Scientist: The target is an HMA domain-containing protein from the Bacteroidota/Chlorobiota group: MTLTEIAVNRKIVKIKCTEMSCDACKRSITKSINQLRGIKSLDIDLETKIITAIIDDTMTDEQSVLNAVVGAGYEAEIIN

The starting binder is a nanobody: EVQLVESGGGLVQAGGSLRLSCVASGIDISNKFMAWYRQPPGNERDWVATIYKGRTYYADSVKGRFTVSRDNAKNTLYLQMNSLEPEDTATYYCWDKANDIWGQGTLVTVSS

Where do they meet?

Colleague: The site centres on a target helix carrying Leu66, Asn67, Val70 and Gly71, and the following loop with Gly73, Tyr74 and Glu75. The target's Glu19 joins in from another loop. The binder contributes all three CDR loops, plus framework residues Tyr37 and Trp47. Numbering runs sequentially along each chain, with no antibody scheme. All structures and binding changes here are computed predictions, not measurements.

Scientist: The first trial pairs Tyr52His with Tyr58Lys in the binder's CDR2. Would it hold the target more firmly?

Colleague: Yes, more firmly, the prediction says. His52 still rests against the target's Glu75 but lacks the hydrogen bond Tyr52 makes to it. Lys58 keeps the backbone hydrogen bond to the target's Asn67. These contacts don't explain the gain, and neither swap can take sole credit. Both carry forward as the running best.

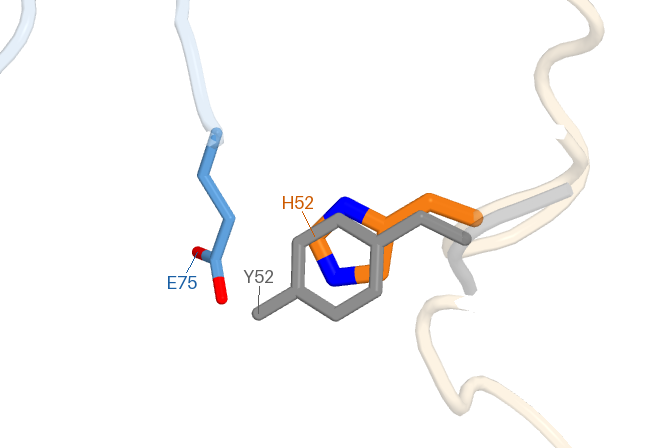
Tyr52His beside the target's Glu75, with the old side chain gray, the new one orange and target residues blue. Here and below, any dashes link polar atoms that lie close in one sampled model; some don't hold up in repeat predictions, and the text doesn't count them.

Scientist: How would you characterise binding with Tyr57Asn?

Colleague: Greatly impaired, as modelled. In CDR2, Tyr57 lies against the target's Leu66 and Val70, while Asn57 reaches only Val70. The binder's Trp47 picks up Val70, but its Phe33 loses the target's Gly73. A small polar amide probably covers this hydrophobic patch poorly compared with an aromatic ring. Tyr57 stays.

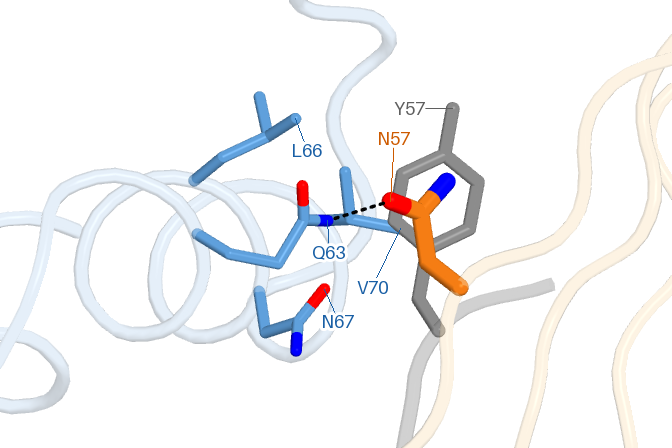
Tyr57Asn with the target's Gln63, Leu66, Asn67 and Val70.

Scientist: Is Phe33Val with Trp95Leu likely to gain or lose affinity?

Colleague: Likely to lose a great deal. In the running best, Phe33 of CDR1 spans the target's Val70, Gly73, Tyr74 and Glu75, while Trp95 of CDR3 only grazes Gly73. With both rings replaced, the model cannot place the binder reliably. The broader contact makes Phe33 the stronger suspect, but this trial can't separate them, and neither swap is kept.

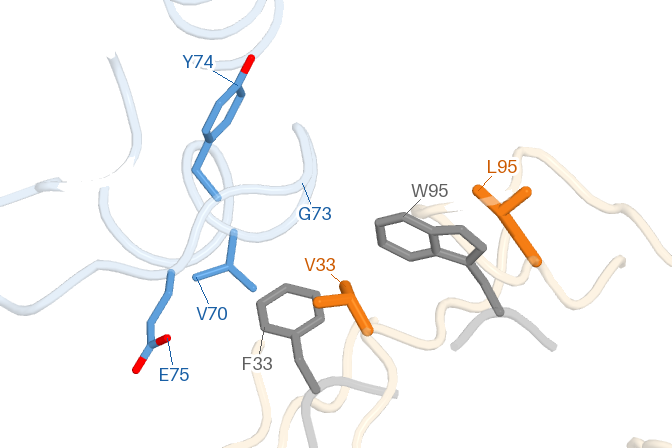
Phe33Val and Trp95Leu with the target's Val70, Gly73, Tyr74 and Glu75.

Scientist: Is Thr50Pro worth pursuing?

Colleague: Yes, it is predicted to bind better. This CDR2 position touches the target's Val70 with either residue, and the binder's Trp47 now also meets the target's Ala68. Proline offers a compact, nonpolar ring with no hydroxyl to bury, which plausibly suits a valine neighbour. Pro50 joins His52 and Lys58 in the running best.

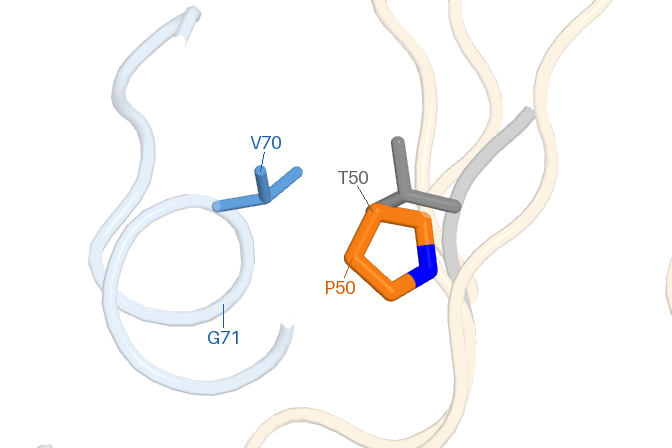
Thr50Pro beside the target's Val70 and Gly71.

Scientist: Could Phe33Asn with Lys97Leu weaken the interaction?

Colleague: Yes, it likely weakens it severely. Lys97, in CDR3, forms a salt bridge with the target's Glu19 and a hydrogen bond to the backbone of its Gly73. Leucine's side chain can do neither, and asparagine lacks the broad face of Phe33. No dependable bound arrangement emerges, so the share of each loss is unclear. Both swaps are dropped.

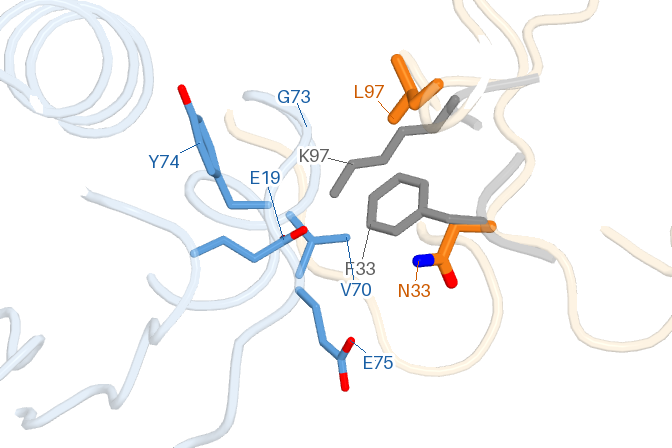
Phe33Asn and Lys97Leu, laid onto the earlier design's pose, with the target's Glu19, Val70, Gly73, Tyr74 and Glu75.

Scientist: Can Lys58Thr be regarded as beneficial?

Colleague: No, it is predicted to be inconsequential. Thr58 makes the same hydrogen bond to the target's Asn67 as Lys58. The bond uses the binder's backbone, which probably explains why the side chain can change, and the positive charge appears dispensable. The running best keeps Lys58.

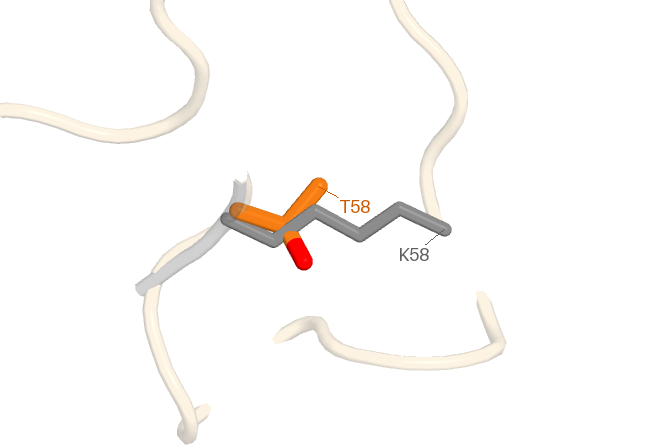
Lys58Thr, with no target residue close enough to be drawn.

Scientist: With Pro50Tyr, would the binder hold on more firmly?

Colleague: No, far less firmly in the prediction. Pro50 fits against the target's Val70, whereas the tyrosine variant has no trustworthy placement. My inference is that the space between binder and helix is too tight for a large ring. Pro50 remains.

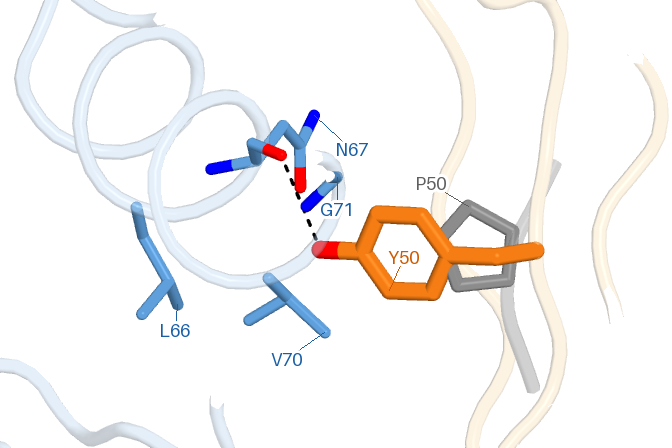
Pro50Tyr with the target's Leu66, Asn67, Val70 and Gly71.

Scientist: What is the binding outcome of Arg55Gln?

Colleague: Essentially unchanged, as computed. Neither arginine nor glutamine at this CDR2 position makes a lasting contact with the target, so removing the charge presumably costs the interface little. The swap is not carried forward.

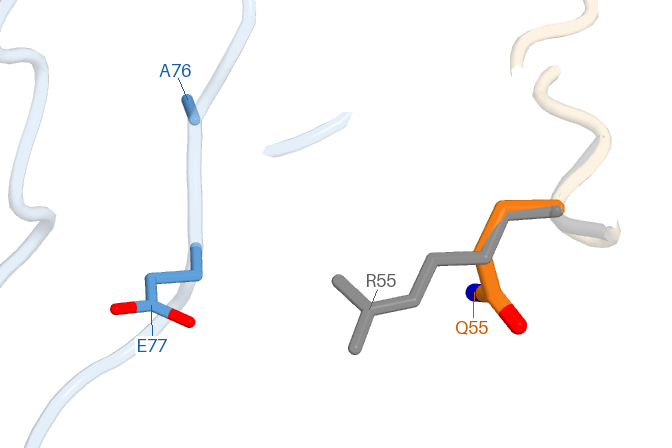
Arg55Gln with the target's Ala76 and Glu77.

Scientist: Should Phe33Leu with Tyr57Gly gain or lose affinity?

Colleague: It is expected to lose heavily. The two original rings flank the target's Val70, with Phe33 extending over the adjoining loop and Tyr57 over the target's Leu66. Leucine stays hydrophobic but is not flat, and glycine has no side chain. The model finds no convincing complex. Since shrinking Tyr57 is already costly alone, this says little about leucine itself. Neither swap stays.

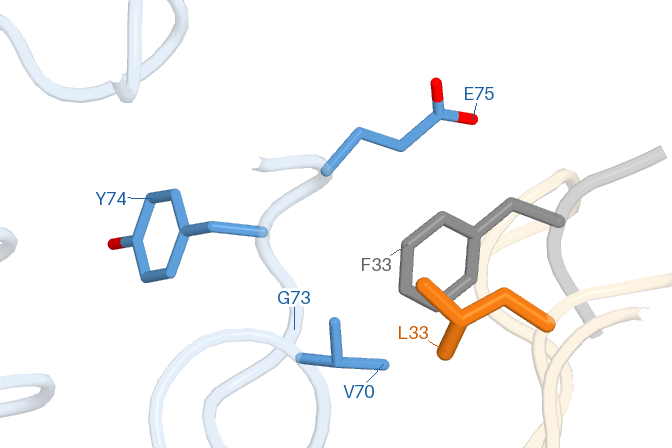
Phe33Leu with the target's Val70, Gly73, Tyr74 and Glu75.

Scientist: Does Phe33Asn with His52Arg merit pursuing?

Colleague: No, it is predicted to bind far worse. Phe33 and His52 both lean on the target's Glu75. Arginine could in principle pair with that glutamate, but the variant's position is too uncertain to show such a bond. Whatever arginine offers, it doesn't rescue a binder carrying Asn33, and the running best stands.

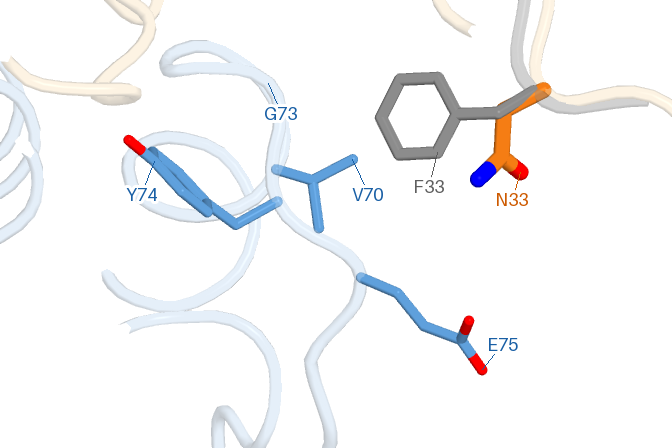
Phe33Asn, laid onto the earlier design's pose, with the target's Val70, Gly73, Tyr74 and Glu75.

Scientist: Might Phe33Asn with Pro50Thr weaken the interaction?

Colleague: Yes, it likely weakens it a lot. Asn33 only brushes the target's Glu75, giving up the wide coverage of Phe33. Thr50 still touches the target's Val70. The binder's Trp47 trades the target's Ala68 for Val70, and the binder's Lys63 loses a hydrogen bond to the target's Ser64. Returning to threonine undoes an earlier gain, so both swaps may contribute. Neither is kept.

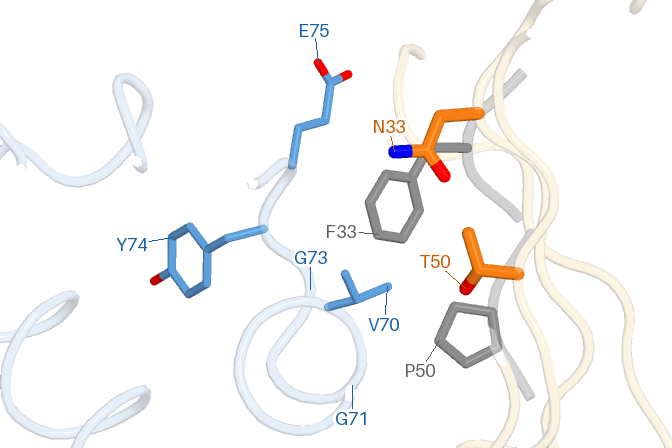
Phe33Asn and Pro50Thr with the target's Val70, Gly71, Gly73, Tyr74 and Glu75.

Scientist: Is Phe33Ile beneficial for engaging the target?

Colleague: No, it is predicted to be highly detrimental. The packing of Phe33 across the target's Val70, Gly73, Tyr74 and Glu75 gives way to no reliable complex at all. This swap comes alone, so it shows that hydrophobicity is not enough here. Glycine leaves the target's backbone exposed, and a flat ring probably lies across it better than branched isoleucine can. Phe33 stays.

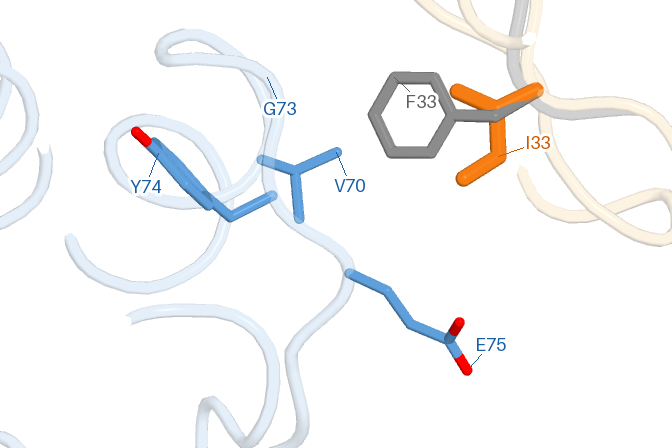
Phe33Ile, laid onto the earlier design's pose, with the target's Val70, Gly73, Tyr74 and Glu75.

Scientist: Would Phe33Asn with Lys97Ala give a firmer hold?

Colleague: No, the modelled hold is much weaker. Alanine cannot replace the links from Lys97 to the target's Glu19 and Gly73, and the Phe33 ring beside Gly73 is gone too. The binder has no well-defined placement. With position 33 changed again, the value of the salt bridge itself remains unknown. Both swaps are set aside.

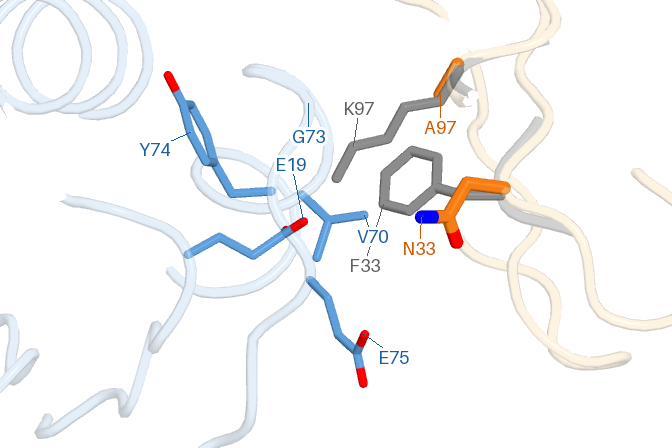
Phe33Asn and Lys97Ala, laid onto the earlier design's pose, with the target's Glu19, Val70, Gly73, Tyr74 and Glu75.

Scientist: How does binding come out with Pro50Lys?

Colleague: Severely impaired, by prediction. Proline's contact with the target's Val70 gives way to a complex the model cannot settle. Lysine would put a long, charged chain against a nonpolar spot. Together with the tyrosine result, that suggests limited room, perhaps with an added cost for burying charge. Pro50 is retained.

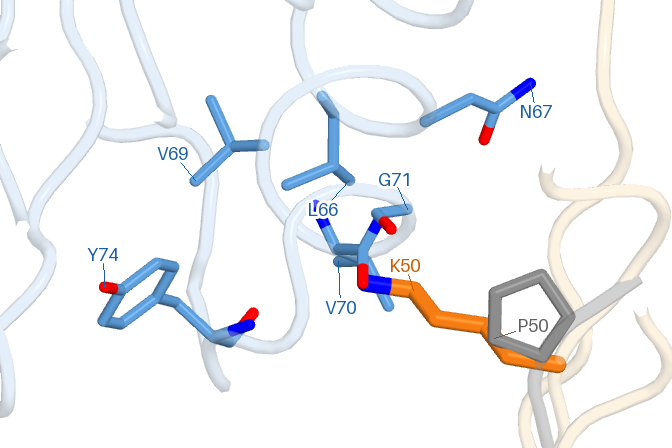
Pro50Lys, laid onto the earlier design's pose, with the target's Leu66, Asn67, Val69, Val70, Gly71 and Tyr74.

Scientist: Is affinity likely to rise or fall with Phe33Tyr and Tyr57Arg?

Colleague: Likely to fall sharply. Tyrosine keeps the ring at 33 but adds a hydroxyl near the target's loop, while arginine puts a charge where Tyr57 covers the target's Leu66 and Val70. No credible docking results. Arg57 might account for that by itself, so whether 33 tolerates tyrosine is unresolved. The running best is unchanged.

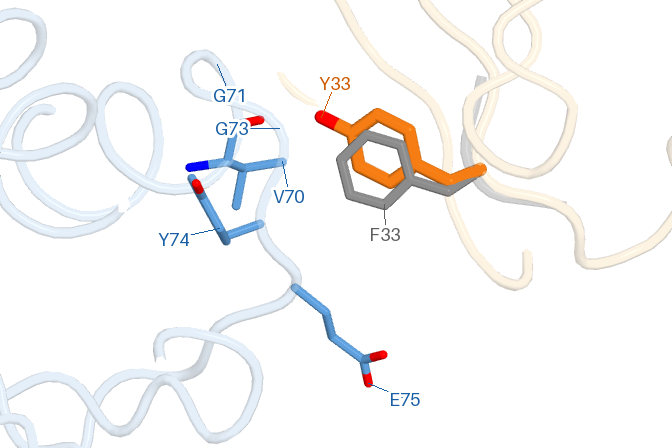
Phe33Tyr, laid onto the earlier design's pose, with the target's Val70, Gly71, Gly73, Tyr74 and Glu75.

Scientist: Is Phe33Asn with Lys58Tyr worth taking further?

Colleague: No, its predicted binding is far worse. Neither the Phe33 packing nor the bond from position 58 to the target's Asn67 can be traced, because the binder's placement is unreliable. Tyr58 makes that backbone bond in the starting design, so Asn33 is the likelier cause. Neither swap carries forward.

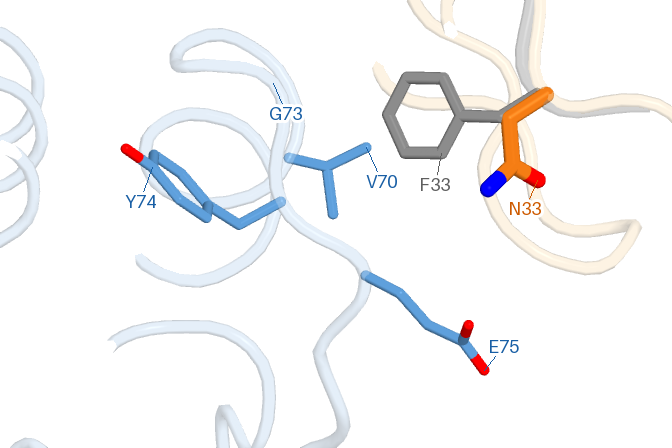
Phe33Asn, laid onto the earlier design's pose, with the target's Val70, Gly73, Tyr74 and Glu75.

Scientist: Could Pro50Val weaken the interaction?

Colleague: Unlikely; predicted binding stays similar. Val50 meets the target's Val70 just as proline does. The binder's Tyr37 gains a hydrogen bond to the backbone of the target's Gly71, while Phe33 loses the target's Tyr74 and Trp47 loses its Ala68. A small nonpolar side chain seems to matter more than proline's special backbone geometry. The running best keeps Pro50.

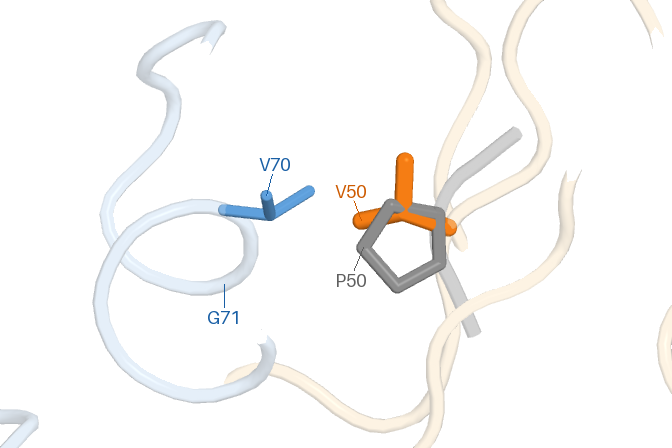
Pro50Val beside the target's Val70 and Gly71.

Scientist: Which design is best overall?

Colleague: The one combining Thr50Pro, Tyr52His and Tyr58Lys. It is predicted to bind far better than the start, with a confidently modelled interface. Its sequence is: EVQLVESGGGLVQAGGSLRLSCVASGIDISNKFMAWYRQPPGNERDWVAPIHKGRTYKADSVKGRFTVSRDNAKNTLYLQMNSLEPEDTATYYCWDKANDIWGQGTLVTVSS

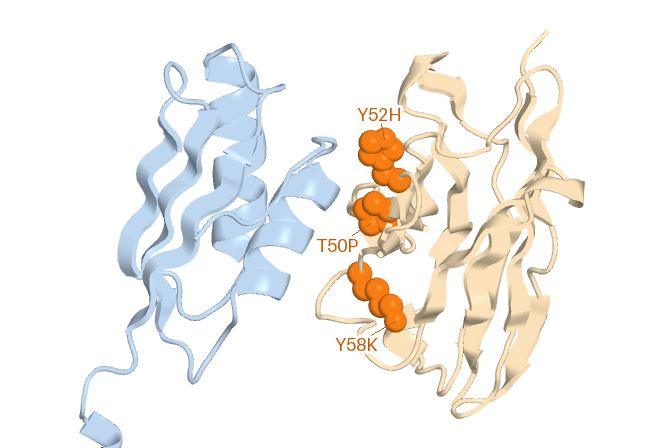
The whole final complex, with the target pale blue, the binder pale orange and side chains that differ from the start as orange spheres.

Scientist: So what does this target want from a binder?

Colleague: The predictions favor nonpolar cover around the target's Val70. That means phenylalanine at binder position 33, reaching across to the target's Gly73, Tyr74 and Glu75; tyrosine at 57, extending to its Leu66; and a compact nonpolar residue at 50, either proline or valine.

Around that core, the binder's Trp47 lies along the helix, Asp60 and Lys63 hydrogen-bond to the target's Ser64, His52 meets its Glu75, and Lys97 pairs with its Glu19. None of these is changed alone, so their individual worth is uncertain. Binder position 58 bonds through its backbone and accepts lysine or threonine, and 55 accepts arginine or glutamine.

The predictions argue against bulky or long, charged side chains at 50, a small polar residue at 57, and giving up the ring at 33, even for another hydrophobic group.